Biochemist: The target is the regulatory protein RecX from Flavobacteriales: MKSECKYSLLEAKQKIEAYCAYQDRCHSEVENKLFSWGLDEEDRNVLIADLISNRFLDEERFAESFVSGKFNIKKWGRNKIKQHLKQKRVSEYTIKKGMAIIEPEVYFSTLVQLAERKKASLKSSENQWQQRAKVMRYLHSKGYEQNLIYEVINDLFSGEEN

The starting design is a 63-residue minibinder: QDRLTQLERAAAFISFFLEVHGPTPQTLDLIARFTALFLARYGQDDDDDGDDAEFEEVLDEIQ

Predicted structure:
């Protein structure tokens, strides 16, 4: 029994074009949207090919937008951004290209600021080692690389009593 | 370049939508709402996991 499709092919084309025009989408997002409307595989493939041909769908453009938004707004580190892009079926090559938009000096200074703000929010009654552990867990949960976290933590807590 | 491309795609959608449905009051209202949502985001970084309820309403109304 065929899936029940809500829309004609023309209606679906207009809807999916609006969907892609409003914000950049990846292939998996478009496929899932079309599937949710009940379109069969043949119609989904036709529409996706058309979207790519007319540049409504462009995964490199999507990856750049995703990286920019997650880093600039959510302050995610590269590991978390990469993890989410992989879950969306974006290729390693496209992820790497999208990550290049993050300026390295801005990335490190953002990490420093996050560490400073987290430390400032902790109870003064906690000893240095309790605070270190909490800041490290926080930065790791945001997706920052462990070697950079260690560097920032060591600087942040330098000269403090054990 | 990427911002110009996105603007071109919005224009292409609007052009097709208007061609198919004609300039009825309902069609023009939908285009205005789409355009307002589009322009509010245009040129900004945002955290857009696709959970914009206002846009989903516009999307649902496209016939």
């Amino acid at each position: 029994m065929k899936s029940e499709c809500k829309y004609s092919l023309l209606e679906a084309k207009q809807k999916i074009e609006a969907y892609c025009a409003y914000q950049d989408r990846c292939h998996s997002e478009v496929e899932n949207k079309l599937f949710s409307w009940g379109l069969d595989e043949e119609d989904r493939n036709v529409l996706i090919a058309d979207l790519i041909s007319n540049r409504f769908l462009d995964e490199e453009r999507f990856a750049e937008s995703f990286v920019s938004g997650k880093f600039n707004i959510k302050k995610w580190g590269r590991n978390k951004i990469k993890q989410h892009l992989k879950q969306k079926r974006v290729s390693e090559y496209t992820i790497k290209k999208g990550m290049a938009i993050i300026e390295p000096e801005v990335y490190f200074s953002t990490l420093v600021q996050l560490a400073e703000r987290k430390k400032a929010s902790l109870k003064s009654s906690e000893n240095q080692w309790q605070q270190r552990a909490k800041v490290m867990r926080y930065l790791h949960s945001k997706g920052y690389e462990q070697n950079l976290i260690y560097e920032v933590i060591n600087d942040l807590f330098s000269g403090e009593e054990n | 370049q990427d911002r110009l491309t996105q603007l071109e795609r919005a224009a292409a959608f609007i052009s097709f939508f208007l061609e198919v449905h004609g300039p009825t009051p309902q069609t023009l209202d939908l285009i205005a709402r789409f355009t307002a949502l589009f322009l509010a985001r245009y040129g900004q970084d945002d955290d857009d996991d696709g959970d914009d309820a206002e846009f989903e309403e516009v999307l649902d109304e496209i016939q």

How does it sit?

Structural biologist: All structures and binding effects here are model predictions, not experimental findings. The binder's helix 1 lays R9 and F13 against target F56, A21 and A18. Helices 2 and 3 meet target Y22, and an acidic loop between them pairs with target K70 and K74. Residues belong to the binder unless I assign them to the target.

Biochemist: What does R9L+D45S+I62Y do?

Structural biologist: It is predicted to diminish binding sharply. Originally R9 rests on target A21 and F56, loop residue D45 hydrogen-bonds to target S68 and N72, and I62, in the tail, touches target Q14 and K15. The mutant cannot be placed reliably, and no single edit can be blamed.

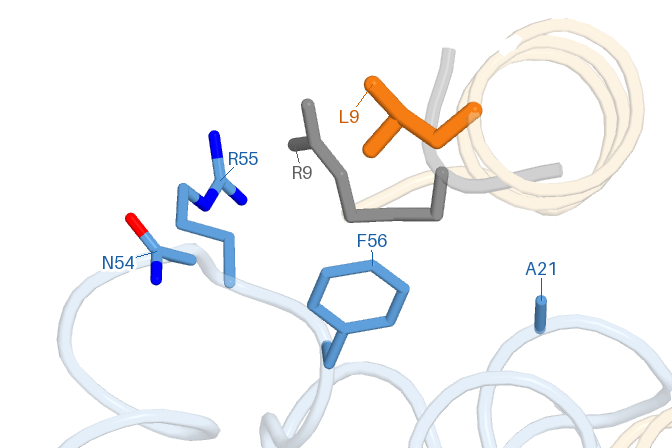
R9L is overlaid on the earlier pose near target A21 and F56, with the old side chain gray, the new one orange and target residues blue. Here and below, any dashes link polar atoms that lie close in one sampled model; some don't hold up in repeat predictions, and the text doesn't count them.

Biochemist: And F16L+H21F+I62M?

Structural biologist: This mutant is far less likely to bind, by the model, and has no dependable pose. In helix 1, F16 lies against target K13, and H21 makes a hydrogen bond to target Q14 that phenylalanine cannot. That may matter, but so may the edits at 16 and 62.

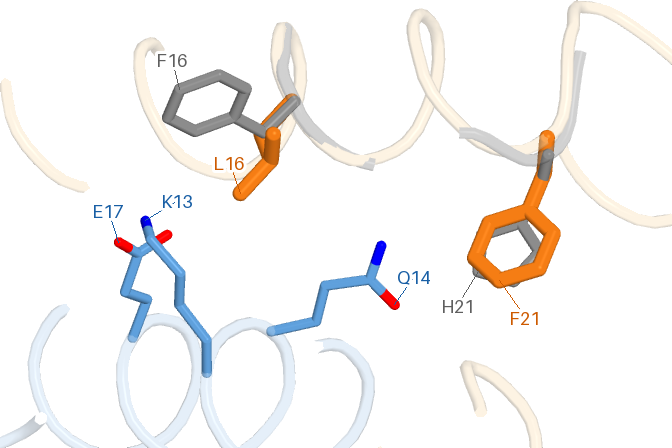
F16L and H21F are shown with target K13, Q14 and E17.

Biochemist: What about A12R, in helix 1?

Structural biologist: It is predicted to boost binding, and becomes the incumbent, the design that further edits build on. Alanine grazes target F56, while the longer arginine also reaches target N54. Such light contacts do not fully explain the gain.

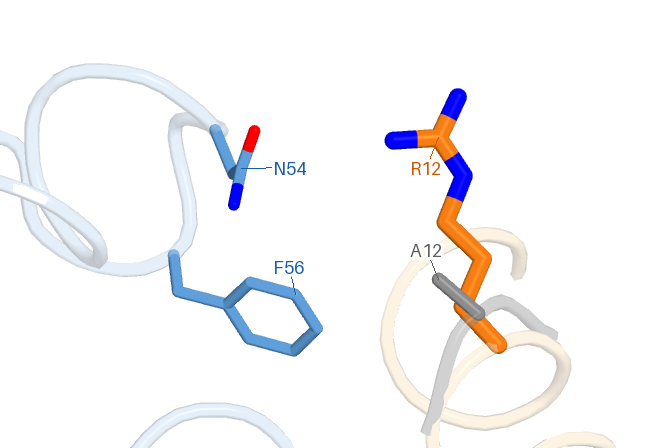
A12R is shown beside target N54 and F56.

Biochemist: How does R12E+L37K+D51S fare?

Structural biologist: It is predicted to destabilize the complex greatly. E12 settles against target F56, and position 37 in helix 2 still only brushes target Y22. In the loop, S51 loses the aspartate's salt bridge to target R25, and D47 leaves target I73. Reversing the charge at 12 may contribute, though all three edits alter charge.

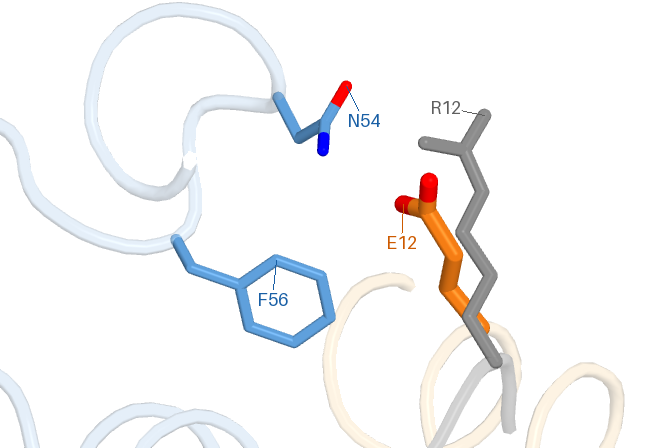
R12E is shown with target N54 and F56.

Biochemist: And F16R+A53P?

Structural biologist: The pair is predicted to stabilize the complex, and both edits join the incumbent. F16 lies against target L10, K13 and Q14, whereas R16 forms a salt bridge with target E17 and rests on target F56. That plausibly outweighs repulsion from target K13. P53 has no lasting contact, but could help by stiffening helix 3 near its start. Elsewhere, F34 gains contact with target A21 and Y22, while the salt bridge from D51 is lost.

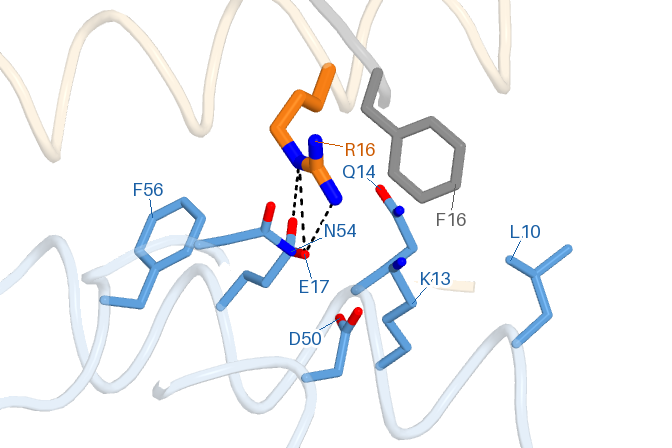
F16R is shown among target residues including K13, E17 and F56.

Biochemist: What comes of A10F+Q44Y?

Structural biologist: Predicted binding is about the same, so the incumbent stays. Despite its size, F10 in helix 1 only skims target A21, as alanine does. Y44 in helix 2 gives up a faint touch on target I73. Neither ring finds a surface to cover.

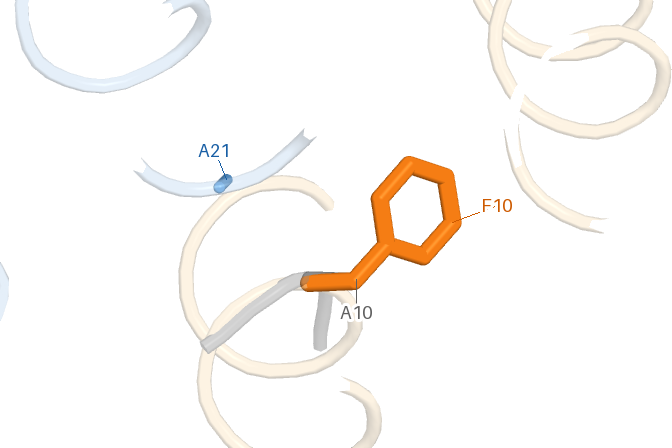
A10F is shown near target A21.

Biochemist: And I14A+F17Y, both in helix 1?

Structural biologist: By the model, binding becomes much less likely. In the incumbent, I14 has no lasting target contact and F17 leans on target Q14. The mutant has no trustworthy placement, so contacts cannot explain the drop.

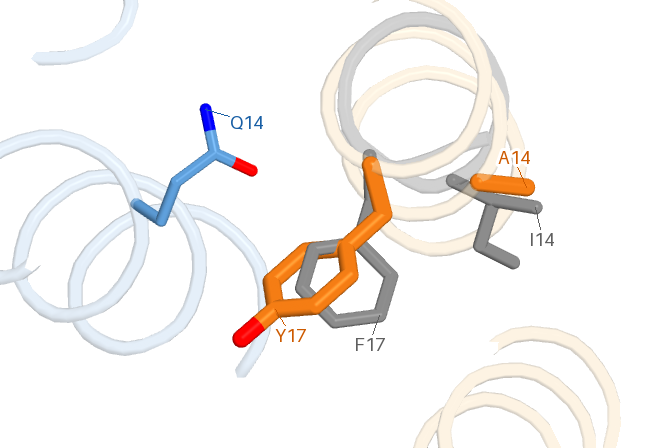
I14A and F17Y are overlaid on the earlier pose near target Q14.

Biochemist: What about F17Y+V20A+G43L?

Structural biologist: This mutant is more likely to bind, by the model, and all three edits carry forward. Y17 leans on target Q14 as phenylalanine does, A20 grazes it like valine, and L43 in helix 2 loses a faint touch on target I73. The loop shifts: D47 takes over from D45 against target G69 and I73, and D49 gains a backbone hydrogen bond with target Q23. Replacing the flexible glycine may reseat the loop, but no mutant isolates that edit.

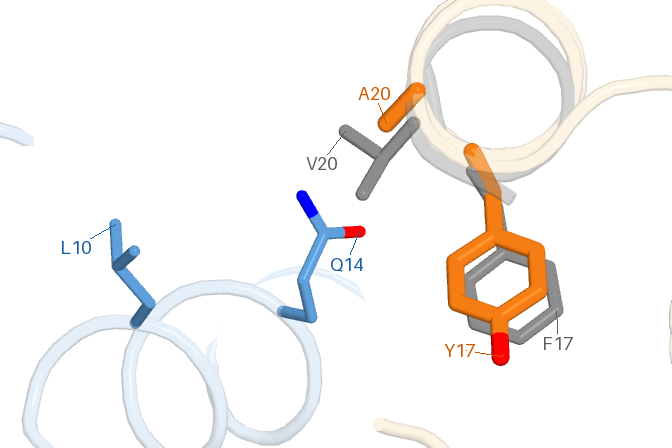
F17Y and V20A are shown with target L10 and Q14.

Biochemist: What does F55W do in helix 3?

Structural biologist: It leaves predicted stability essentially unchanged and is not kept. The larger ring retains target Y19 and Y22 and adds target A18. However, the hydrogen bonds from R41 to target Q23 and from D52 to target Y22 disappear, perhaps cancelling the benefit.

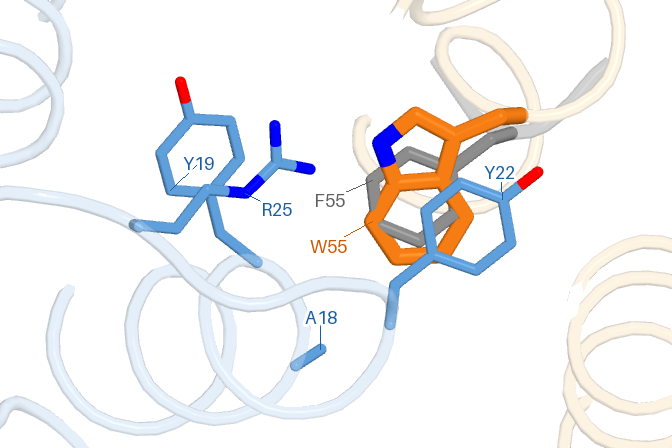
F55W is shown with target A18, Y19, Y22 and R25.

Biochemist: And R9E+R41M+F55Y?

Structural biologist: These edits are predicted to diminish binding severely, leaving no reliable pose. The incumbent's R9 forms a salt bridge with target D24, which glutamate would be expected to repel. Methionine cannot reproduce the hydrogen bond from R41, in helix 2, to target Q23, and Y55 adds a hydroxyl to the ring facing target Y19 and Y22. Any of these could contribute.

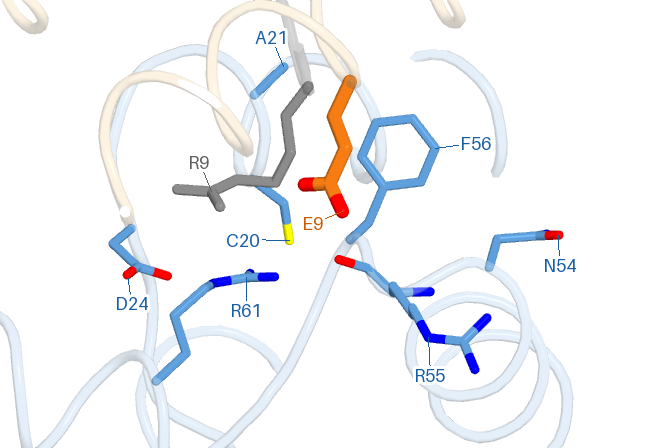
R9E is overlaid on the earlier pose near target A21, D24, F56 and R61.

Biochemist: How about D2H+F13Q+R41A?

Structural biologist: The model makes this mutant far less likely to bind and cannot position it with confidence. D2, near the amino terminus, has no lasting contact in the incumbent. F13 covers target E17 and A18, and R41 engages target Y22 and Q23, so losing these two large side chains seems the likelier cause.

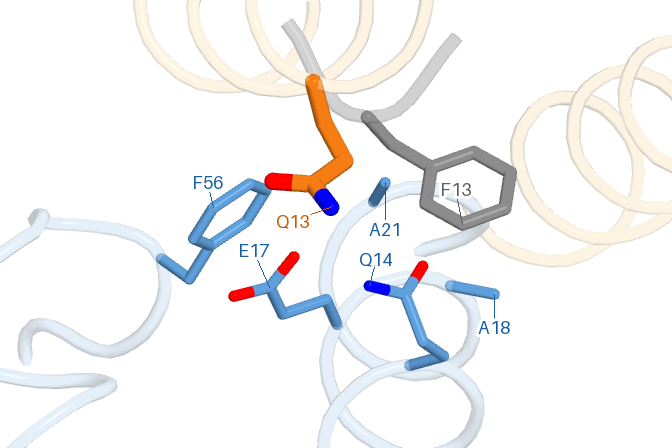
F13Q is overlaid on the earlier pose near target E17, A18 and F56.

Biochemist: And R3W+F38L+D51N?

Structural biologist: It is about as likely to bind, by the model, so the incumbent stands. Position 3, near the amino terminus, stays off the target, and L38 in helix 2 meets target Y22 as phenylalanine does. N51 drops the salt bridge to target R25, suggesting that bridge is dispensable, although new hydrogen bonds from Q6, R9 and R41 to the target's backbone may compensate.

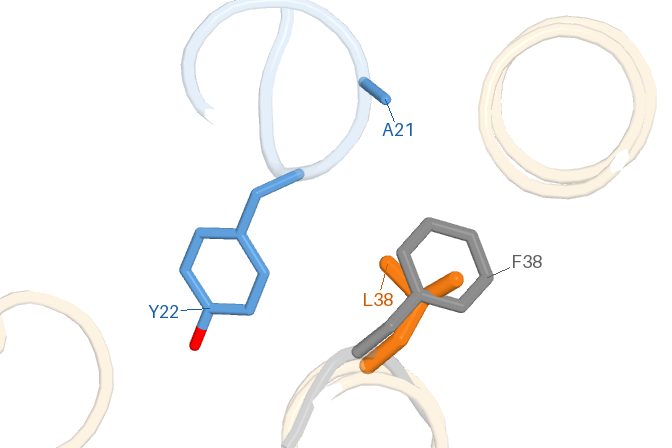
F38L is shown beside target A21 and Y22.

Biochemist: What happens with Y17K+A20E?

Structural biologist: A large destabilization of the complex is predicted. Both new side chains hydrogen-bond to target Q14, which the old ones merely touch, but the loop loses its links from D49 to target Q23 and from D51 to target R25. The contacts do not clearly explain so large a drop. Perhaps stripping water from two charged groups costs more than their hydrogen bonds repay.

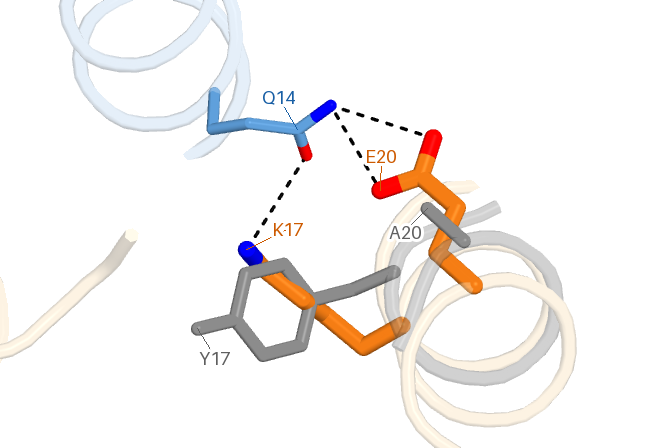
Y17K and A20E are shown with target Q14.

Biochemist: And D45G, in the loop?

Structural biologist: Predicted binding holds level, and the edit is set aside. Aspartate and glycine both just brush target I73, so this side chain appears to add little. The same D49 and D51 links vanish here, which argues against their loss alone explaining the previous mutant.

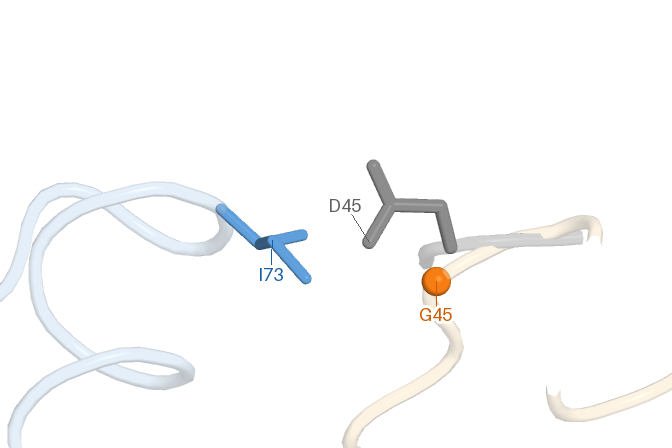
D45G is shown near target I73.

Biochemist: What does I14A do alone?

Structural biologist: It is predicted neither to boost nor to diminish binding appreciably, and I14 stays. Neither residue holds a target contact. A14 with Y17 is thus tolerated alongside A20 and L43, so the earlier result for I14A+F17Y seems to depend on the surrounding sequence.

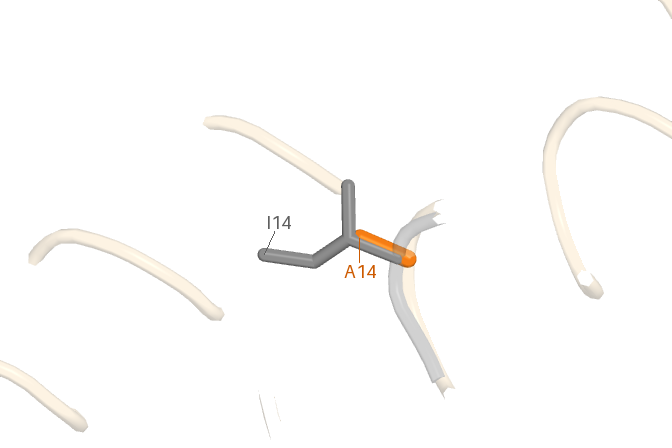
I14A is shown with no target residue close enough to draw.

Biochemist: And E19A, in helix 1?

Structural biologist: The complex is predicted to be about as stable, so the incumbent remains. Neither side chain engages the target, and the lost charge has no steady partner there.

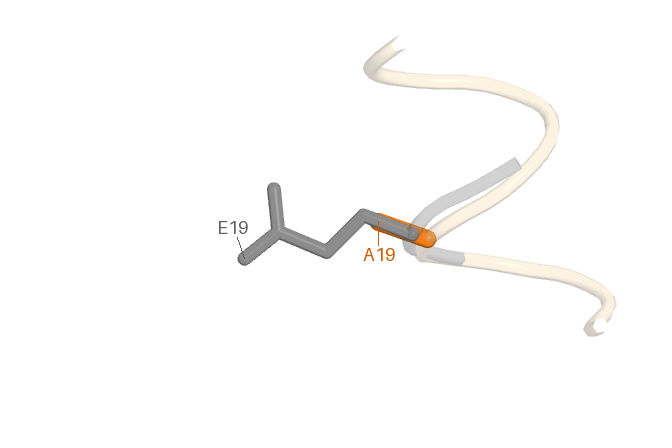
E19A is shown with no target residue in range.

Biochemist: How about T27V, in helix 2?

Structural biologist: The model sees no real change in binding, and T27 stays. The edit swaps a hydroxyl for a methyl at a position that is off the interface before and after.

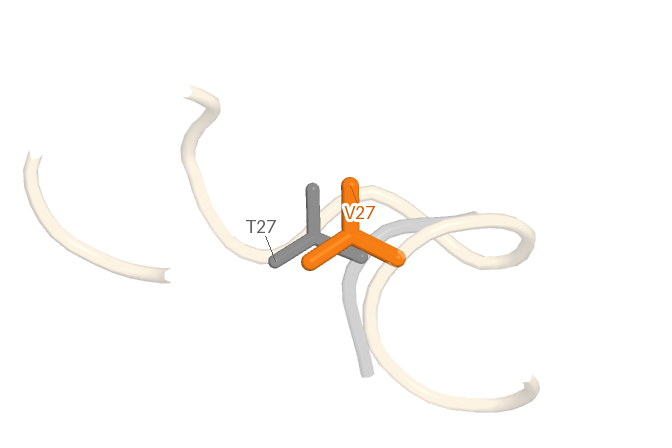
T27V is shown without any nearby target residue.

Biochemist: And R41G+D51H?

Structural biologist: Together they are predicted to diminish binding greatly. G41 loses the arginine's hold on target Y22 and Q23, H51 loses the salt bridge to target R25, and D47 no longer nestles against target G69, K70 and I73. Other mutants shed that bridge harmlessly, so R41G is the stronger suspect, especially as glycine can also loosen a helix.

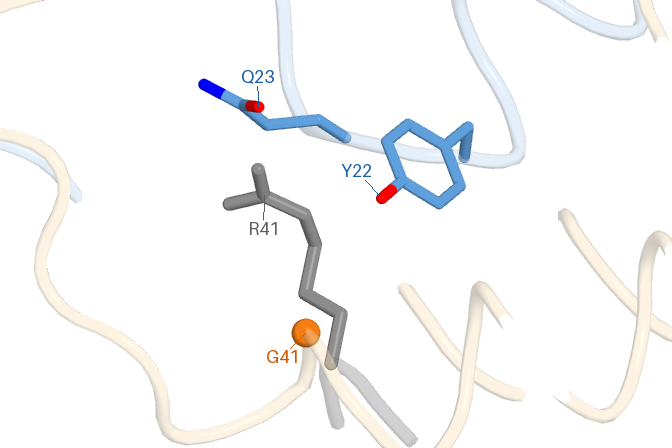
R41G is shown with target Y22 and Q23.

Biochemist: What about L37K+D51G+L59N?

Structural biologist: It is much less likely to bind, by the model, and no credible pose emerges. L59 in helix 3 nests against target K15, Y19 and W37, a largely nonpolar surface that should suit asparagine poorly. Yet the mutant also removes D51's charge, and L37K, beside target Y22, appears in another steep decline, so the cause remains open.

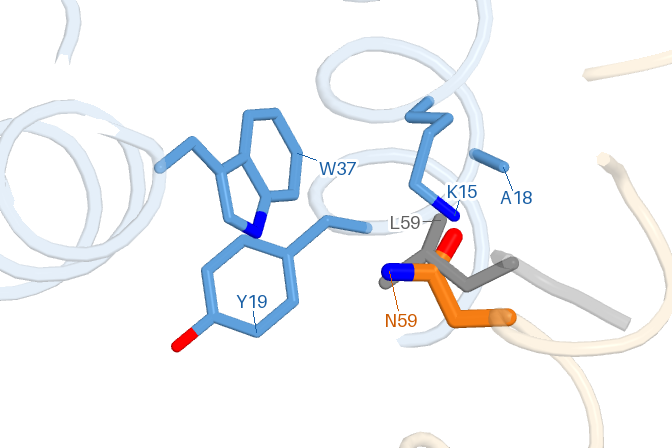
L59N is shown with target K15, A18, Y19 and W37.

Biochemist: Which design comes out best overall?

Structural biologist: The one carrying A12R+F16R+F17Y+V20A+G43L+A53P. Its interface is confidently predicted, and by the model it is far more likely to bind than the starting design: QDRLTQLERAARFISRYLEAHGPTPQTLDLIARFTALFLARYLQDDDDDGDDPEFEEVLDEIQ

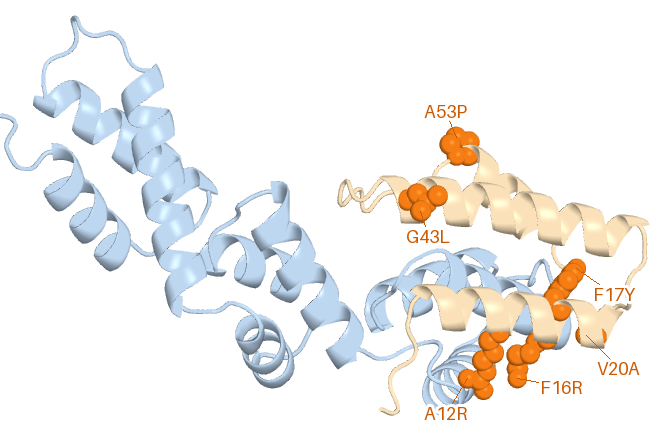
The final complex is shown with the target pale blue, the binder pale orange and the side chains that differ from the start as orange spheres.

Biochemist: So what does this target want from a binder?

Structural biologist: The predictions favor a nonpolar center with charged edges. F13 covers target A18, while F34, F38 and F55 gather around target Y22, and L59 meets target Y19 and W37. Leucine at 38 and tryptophan at 55 appear tolerated. Position 41 seems to want arginine, which lies along target Y22 and hydrogen-bonds to target Q23.

On helix 1, they favor an aromatic ring at 17 against target Q14, and arginines at 9, 12 and 16, which share target F56 and reach target D24, N54 and E17 respectively. Acidic D47 and D49 face target K70, and E56 faces target K33, though no edit tests those three.

They disfavor combinations that put acids at 9 or 12, charge both 17 and 20, make 13 or 59 polar, or remove R41, although each warning comes from grouped edits. Single edits away from the interface offer little predicted gain.